The target is the lasso peptide biosynthesis B2 protein from Solirubrobacterales, possibly a single domain of it.

Target sequence: MRRRPEIADARAAWWTWRAVRDVRAQLRAGAVRDVRVPAPPAVPERAGRAVRLILRRESPSCFERSLVLQRWLAAQGQPVDLIVGTEGGARGNFTAHAWLDGESQPDGHRYVEMLRLAP

Starting nanobody, numbered sequentially along the chain: QVQLQESGGGLVEAGGSLRLSCLGSGLDSNLLAMGWFRQAPGKEREFVASIDVDTGSTNYADSVKGRFTISRDNAKNTVYLQMSSLKPEDTAVYYCAGLFADMFLVWGQGTQVTVSS

Structure prediction before any mutation:
């Protein structure tokens, strides 16, 4: 006897897998400001566990991950801005990073916001 | 090839004003923002200001808020930094930067700003 995944979780997982690939293709085609993340299914908030699992497994770039997750959260009534910024010079290495407003910063990194993208 | 070229640096007395310009060439649709950074002698390069190339929204380092203004001429691919109420601690090489969607920064060559007391 096998346990089936919840239909909501399966729908969210499938959507996430497609969304990462769709966003990636659009970015490769130069549609940066016009990237349109496909609408997620109407499923309960707990299905966000499946979204996060697929994001972890698909290893998207930080920008791709943030776009997909931002779209999911907006559909759940939790809109947050996507922030892009850079390390503030303390390490001598200037890398840019993308994240969602309210997310914890990685240990030892102090990013300075350069721009913000609304959902 | 993306290239950024700064101009407008120089020597100015404390309390004075100076306007920096950054001309961009080879810019494409992956550009998200442009900004200014600075590096004083013996210090690390630090963020000064940025502007979103689509919305025009700006961000500033706390040390320059109310004194510096970043702006962009969309038709000319040029970004400006208007610096007012300059202090000796603003002395640095100022760098223009372009931020692209692949989380890549392109830098200009820098322009020296020296504020004398």
């Amino acid at each position: 006897m096998r346990r089936r995944p919840e239909i909501a979780d399966a729908r969210a997982a499938w959507w996430t897998w497609r969304a990462v690939r769709d966003v990636r293709a659009q970015l490769r085609a130069g549609a940066v400001r016009d990237v349109r993340v496909p609408a997620p299914p109407a499923v309960p908030e707990r299905a966000g566990r499946a979204v996060r699992l697929i994001l972890r497994r698909e290893s998207p770039s930080c920008f791709e991950r943030s776009l997909v997750l931002q779209r999911w959260l907006a559909a759940q009534g939790q809109p947050v801005d996507l922030i892009v910024g850079t390390e503030g010079g303390a390490r001598g290495n200037f890398t840019a990073h993308a994240w969602l407003d309210g997310e914890s910063q990685p240990d030892g990194h102090r990013y300075v916001e350069m721009l913000r993208l609304a959902p | 090839q993306v290239q950024l070229q700064e101009s407008g640096g120089g020597l100015v007395e404390a309390g004075g004003s100076l306007r920096l310009s950054c001309l961009g060439s080879g810019l494409d649709s992956n550009l998200l923002a442009m900004g200014w950074f600075r590096q004083a002698p013996g210090k690390e390069r630090e963020f000064v200001a940025s502007i979103d190339v689509d919305t025009g929204s700006t961000n500033y380092a706390d040390s320059v808020k109310g004194r510096f203004t970043i702006s962009r001429d969309n038709a000319k691919n040029t970004v400006y930094l208007q610096m007012s109420s300059l202090k000796p601690e603003d002395t640095a090489v100022y760098y223009c930067a372009g931020l692209f969607a692949d989380m890549f920064l392109v830098w200009g060559q820098g322009t020296q700003v020296t504020v004398s007391s």

All structures and binding effects described here are computed predictions, not measurements.

## Candidate 1: D54R + N59H

With D54R + N59H in CDR2, the candidate is superior to the starting design by the score. Binder D54 forms a salt bridge with target R33, whereas arginine hydrogen-bonds to that residue's backbone. H59 keeps asparagine's bond to the target M114 backbone, adds one to E113 and rests against M114 and L115. Neither substitution can be credited alone, and both carry forward.

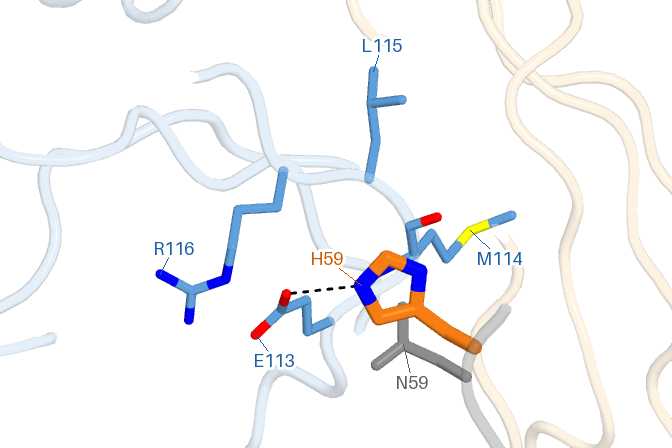
N59H beside target E113, M114 and L115, with the old side chain gray, the new one orange and target residues blue. Dashes in these pictures mark polar contacts in a single prediction; the text counts only contacts that most of the models share.

## Candidate 2: R54K

R54K proves superior by the score and joins the running best. Lysine retains arginine's contacts with target R33 and adds a salt bridge to target D34, while a close approach between binder R72 and the like-charged R33 disappears. Better charge pairing is the likely benefit.

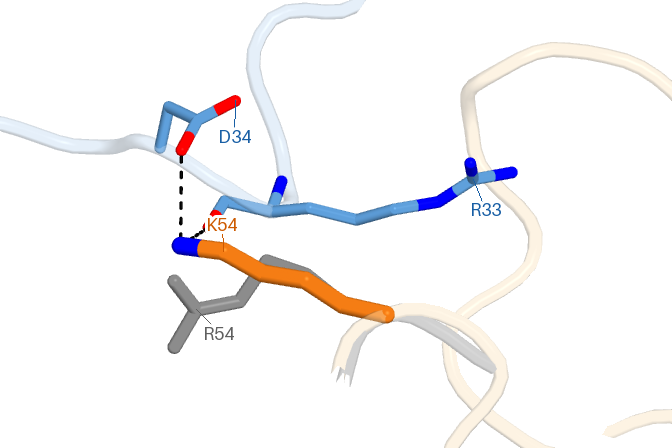
R54K with target R33 and D34.

## Candidate 3: M103W

M103W, in CDR3, is far inferior to the running best by the score. Methionine nestles among target C62, F63, V84, A96 and H97. Tryptophan reaches target V32 but loses C62 and H97, suggesting that a broad, rigid ring cannot settle where the flexible chain does.

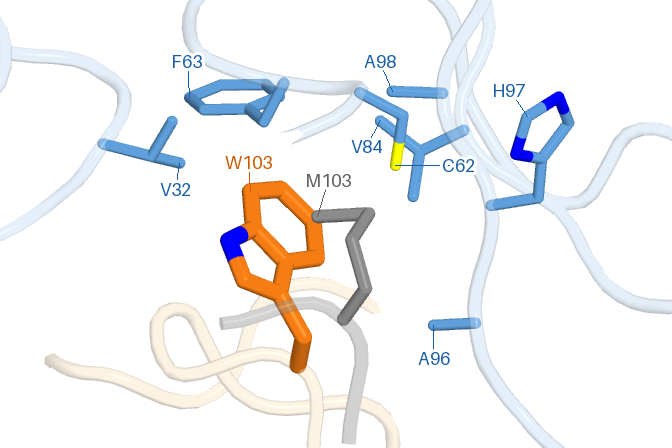
M103W among target V32, C62, F63, V84, A96 and H97.

## Candidate 4: S29V + M103Y

For S29V + M103Y, the result is far inferior by the score. In CDR1, valine cannot make serine's hydrogen bond to the target G30 backbone. Tyrosine bonds to target S61 and the C62 backbone but gives up V84 and H97. Trading nonpolar contact for polar bonds may be costly here, though the substitutions are not separated.

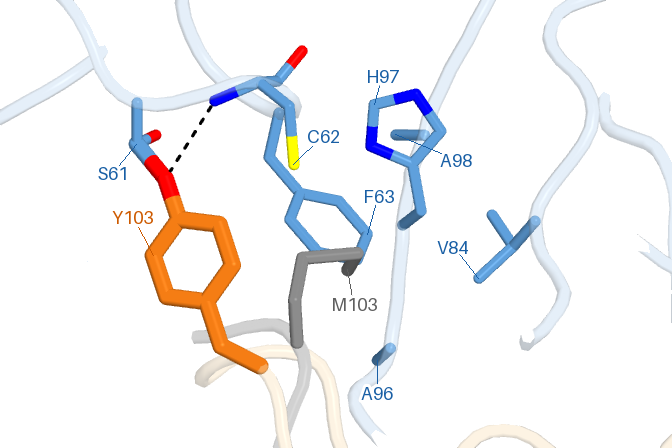
M103Y among target S61, C62, F63, V84 and H97.

## Candidate 5: S29M + L32I

The CDR1 pair S29M + L32I comes out far inferior by the score. M29 only grazes the target and loses the bond to G30. Binder L32 touches target V32, F63 and L115, while isoleucine exchanges F63 for R33. Branching nearer the backbone may keep it from the aromatic ring, but either change could contribute.

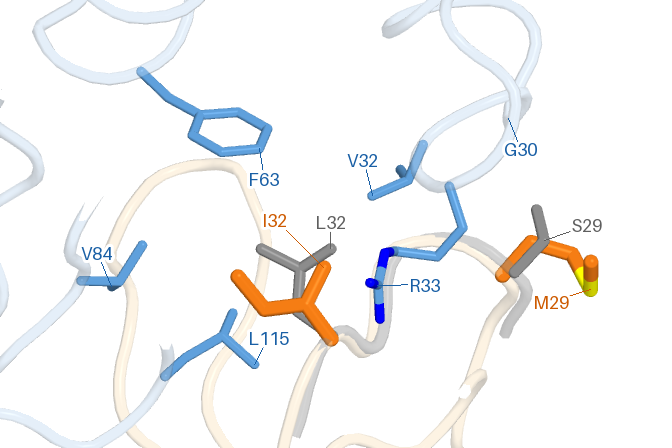
L32I and S29M near target G30, V32, R33, F63 and L115.

## Candidate 6: A101K

A101K makes the design far inferior by the score. This CDR3 alanine sits against target V32 and F63. Lysine reaches the target L27 backbone but loses F63, and binder S29 and N30 shed contacts. A long, charged chain seems ill suited to this snug, nonpolar spot.

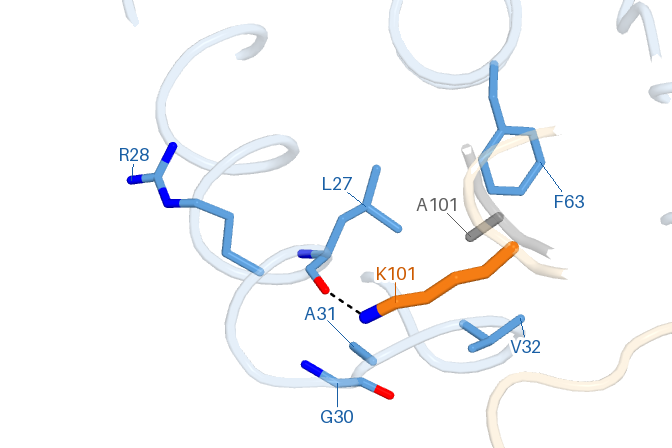
A101K near target L27, V32 and F63.

## Candidate 7: N30A + M103N

Combining N30A + M103N gives a candidate far inferior by the score. Alanine largely loses CDR1 residue N30's contact with target V32. N103 holds only target A96, with a bond between backbones, and leaves C62, F63, V84 and H97. A short, polar side chain probably underfills this pocket, although N30A may share the cost.

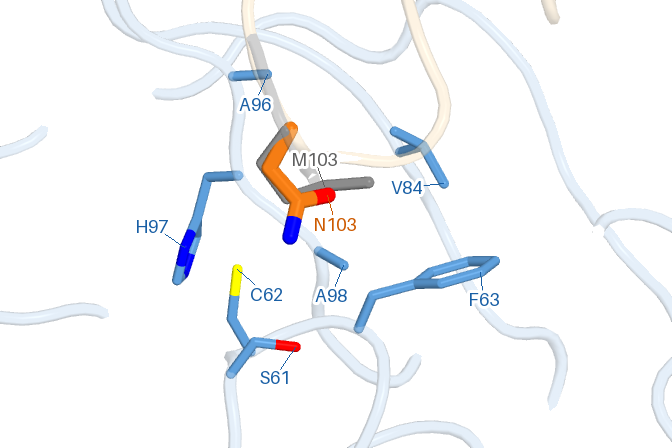
M103N with target C62, F63, V84, A96 and H97.

## Candidate 8: N30D + L105I

By the score, N30D + L105I is far inferior. Aspartate makes little of asparagine's contact with target V32. In CDR3, L105 lies against target F94 and M114, and isoleucine swaps M114 for T86. Binder S29 and L31 also lose hydrogen bonds, so the cause cannot be assigned to one position.

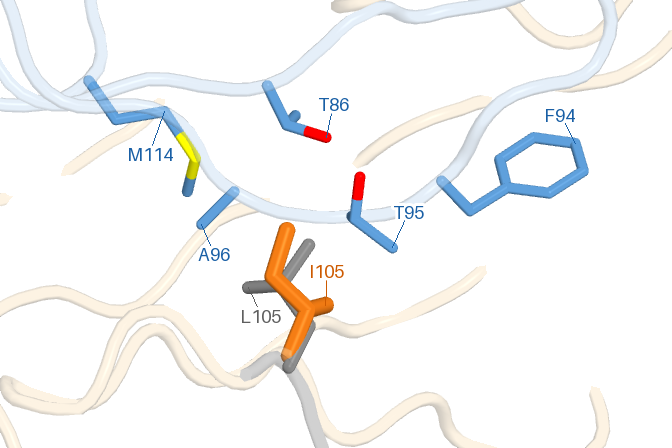
L105I near target T86, F94 and M114.

## Candidate 9: S29L

S29L is about level with the running best by the score and is not kept. Leucine forfeits the bond to target G30 and hardly meets the surface. That bond therefore appears dispensable, which points toward the partner substitutions as the main costs in candidates 4 and 5.

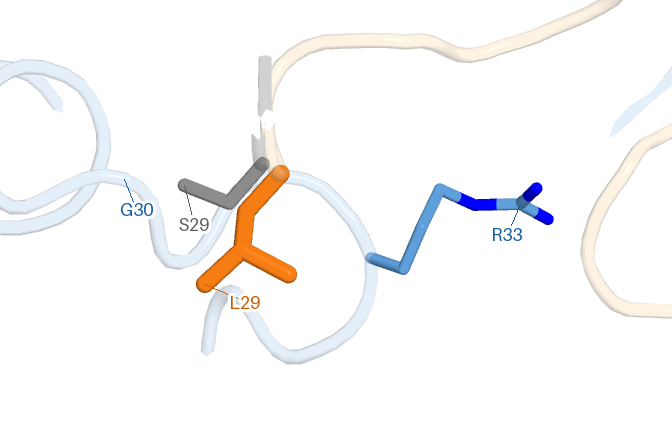
S29L near target G30 and R33.

## Candidate 10: S29A + L32F

S29A + L32F turns out far inferior by the score. Alanine drops the bond to target G30. Phenylalanine keeps leucine's partners, target V32, F63 and L115, and adds R33, while binder L31, D52 and V53 each lose a contact. The ring may displace its neighbors, though its effect is not isolated.

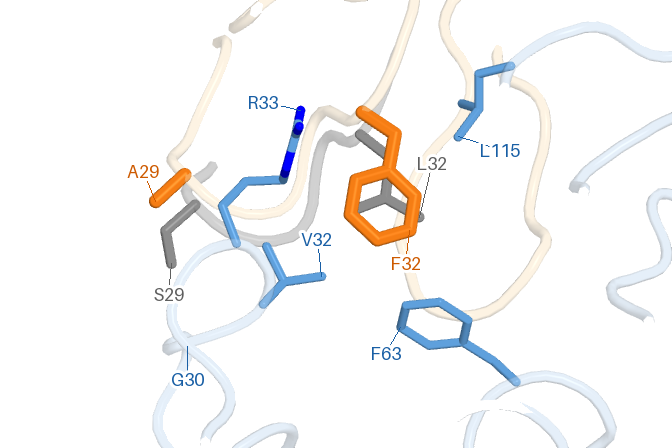
L32F and S29A near target G30, V32, R33, F63 and L115.

## Candidate 11: L99F

With L99F in CDR3, the design is far inferior by the score. Leucine spans target V84, M114 and L115, but phenylalanine retains only M114, and binder L105 loses its own contact with M114. Shape evidently matters here as well as hydrophobicity.

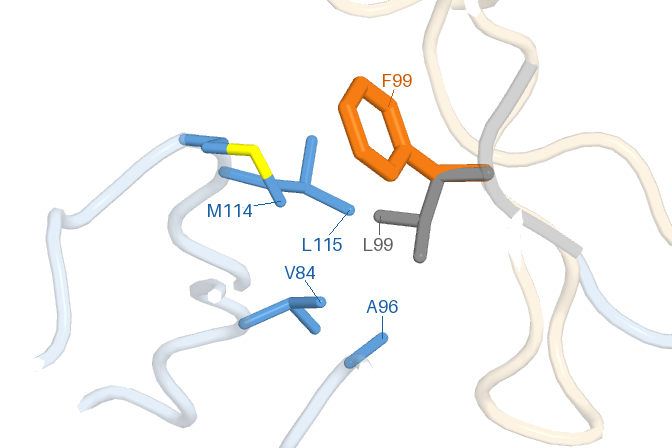
L99F with target V84, M114 and L115.

## Candidate 12: K54P

K54P yields a candidate far inferior by the score. Proline has neither the reach nor the charge to reproduce lysine's bond to the target R33 backbone or its salt bridge with D34. These losses probably explain much of the drop, and proline may also constrain CDR2.

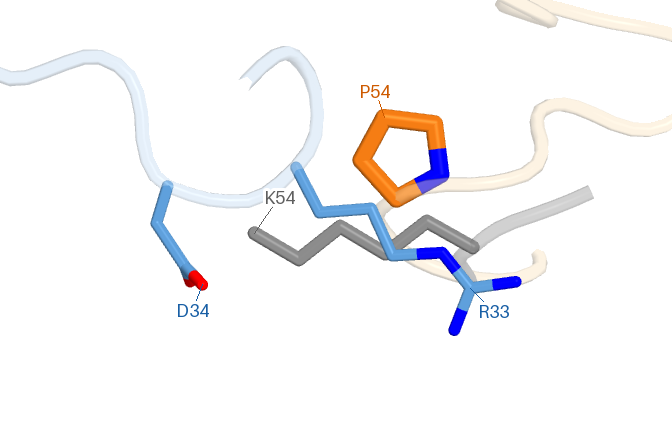
K54P beside target R33 and D34.

## Candidate 13: L31M + V53G

The pair L31M + V53G is inferior by the score. Binder L31 in CDR1 bonds through its backbone to target R33, and V53 in CDR2 leans against the same arginine. Both replacements make only faint contact. Loosening this two-sided hold is a plausible cause, with each share unknown.

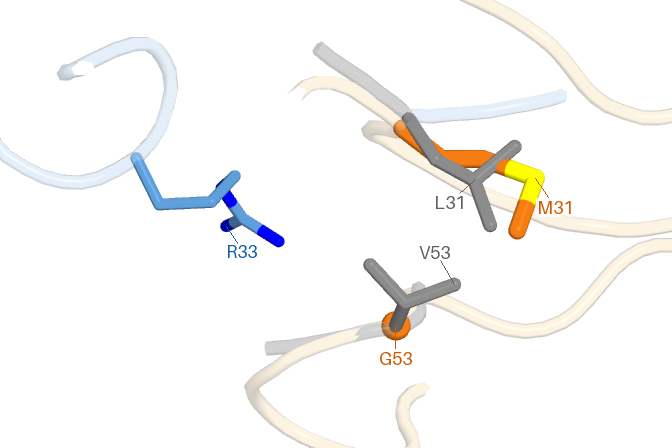
L31M and V53G around target R33.

## Candidate 14: L105T

L105T is superior by the score and carries forward. Leucine's nonpolar contacts with target F94 and M114 give way to contact with T86 and hydrogen bonds to the F94 backbone, from both threonine's hydroxyl and its main chain. A small, polar residue seems to suit this exposed backbone. Binder framework residue E44 also gains a salt bridge with target R110, while binder S29 and N30 lose their contacts.

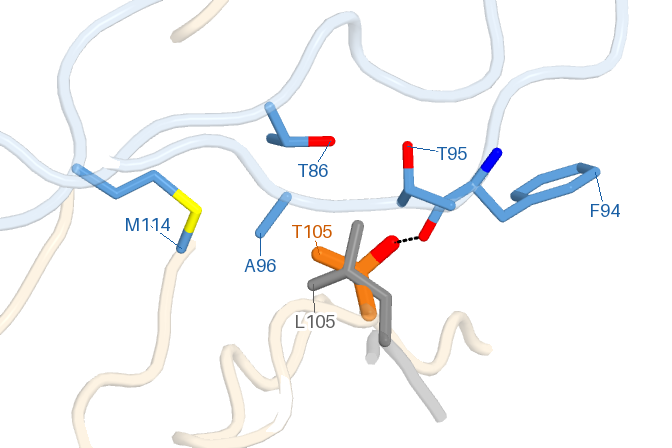
L105T with target T86, F94 and M114.

## Candidate 15: G35R

G35R, in CDR1, is far inferior by the score to the updated running best. Glycine lies just at the edge of contact with target M114. The arginine variant has no reliably predicted binding arrangement, so its contacts cannot be interpreted. There may simply be no room for so large a side chain.

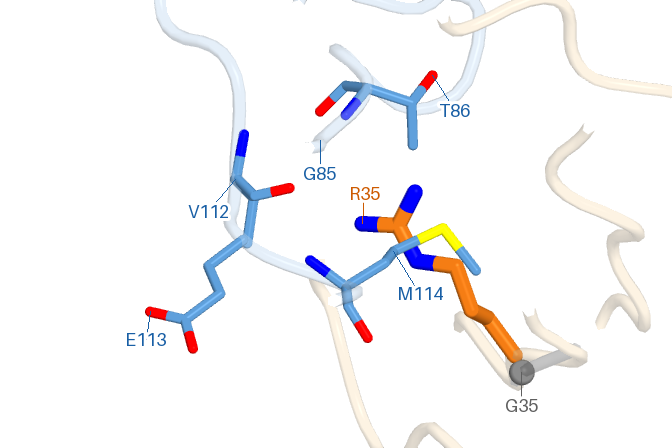
G35R laid onto the earlier design's pose, near target T86, V112 and M114.

## Candidate 16: A101V

The substitution A101V is inferior by the score. Valine keeps alanine's contacts with target V32 and F63, but binder L32 loses both. Even modest extra bulk appears to crowd this shared site, though the penalty is smaller than with lysine.

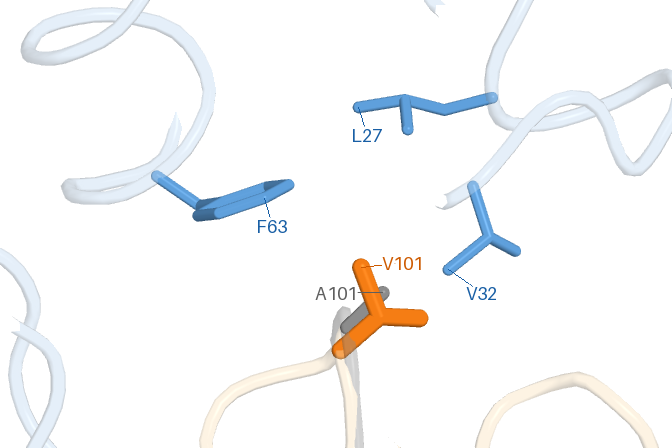
A101V near target L27, V32 and F63.

## Candidate 17: S29T

By the score, S29T leaves matters essentially unchanged, and serine stays. Binder S29 now only skims the target, while threonine forms a backbone hydrogen bond to target R33. The added bond brings no clear benefit, again suggesting a tolerant position.

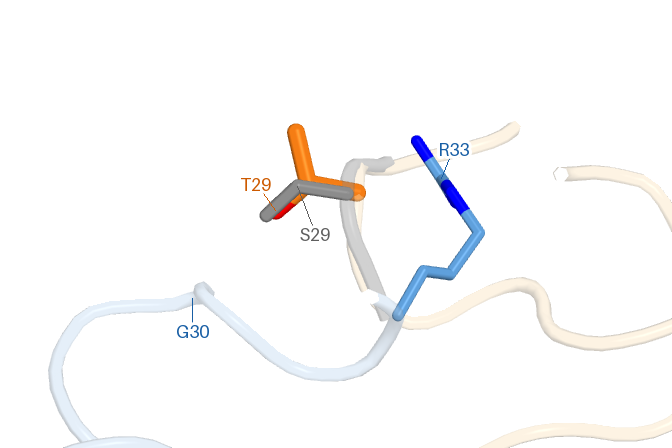
S29T near target G30 and R33.

## Candidate 18: V53P

V53P is comparable to the running best by the score and is not adopted. Proline largely loses valine's contact with target R33, but binder D52 gains a salt bridge to that arginine and H59 regains a bond to target E113. Gains and losses may cancel.

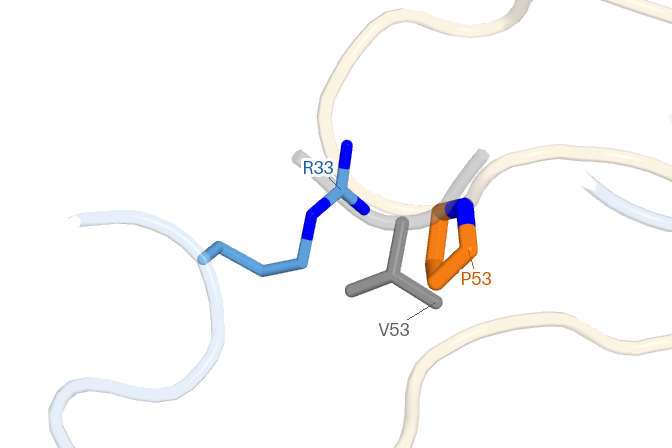
V53P beside target R33.

## Candidate 19: M103I

Introducing M103I leaves the design far inferior by the score. Isoleucine keeps target C62, F63 and the backbone bond with A96, but misses V84, H97 and A98. Although similarly nonpolar, it is shorter and branched, so methionine's flexible reach is probably what the pocket favors.

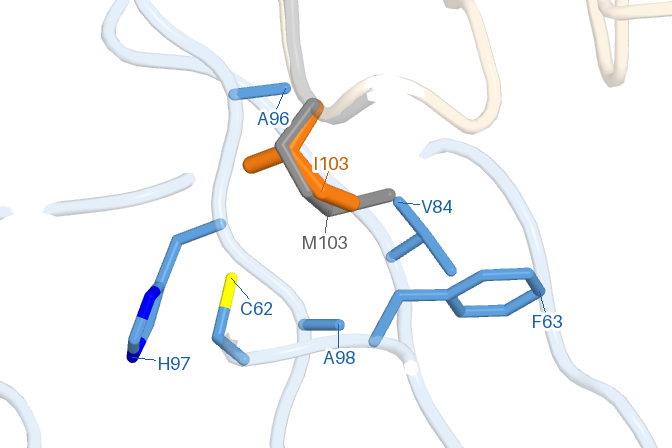
M103I among target C62, F63, V84, A96, H97 and A98.

## What the target wants

The best design is candidate 14, carrying D54K + N59H + L105T. It is far superior to the start by the score, and its interface is predicted with confidence.

Final sequence: QVQLQESGGGLVEAGGSLRLSCLGSGLDSNLLAMGWFRQAPGKEREFVASIDVKTGSTHYADSVKGRFTISRDNAKNTVYLQMSSLKPEDTAVYYCAGLFADMFTVWGQGTQVTVSS

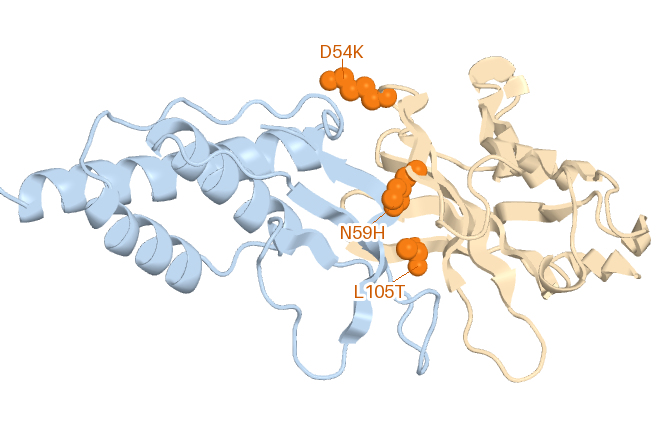
The final complex, with the target pale blue, the binder pale orange and side chains that differ from the start as orange spheres.

The predictions favor closely fitted nonpolar side chains at the center: binder M103 in the pocket around target C62, F63, V84 and A96, a small A101 against target V32 and F63, and leucines at binder positions 32 and 99, both reaching target L115. Binder framework residues F37, F47 and W107 extend this surface, though none was varied.

Around that center, they favor well-placed polar groups: binder K54 for target D34 and the R33 backbone, and binder T105 for the target F94 backbone. Binder H59, beside target E113, is supported only as part of a pair. Binder position 29 appears tolerant, and position 53 accepts proline.

The predictions disfavor aromatic rings at binder positions 99 and 103, shorter replacements for M103, extra bulk at 35 or 101, and proline at 54.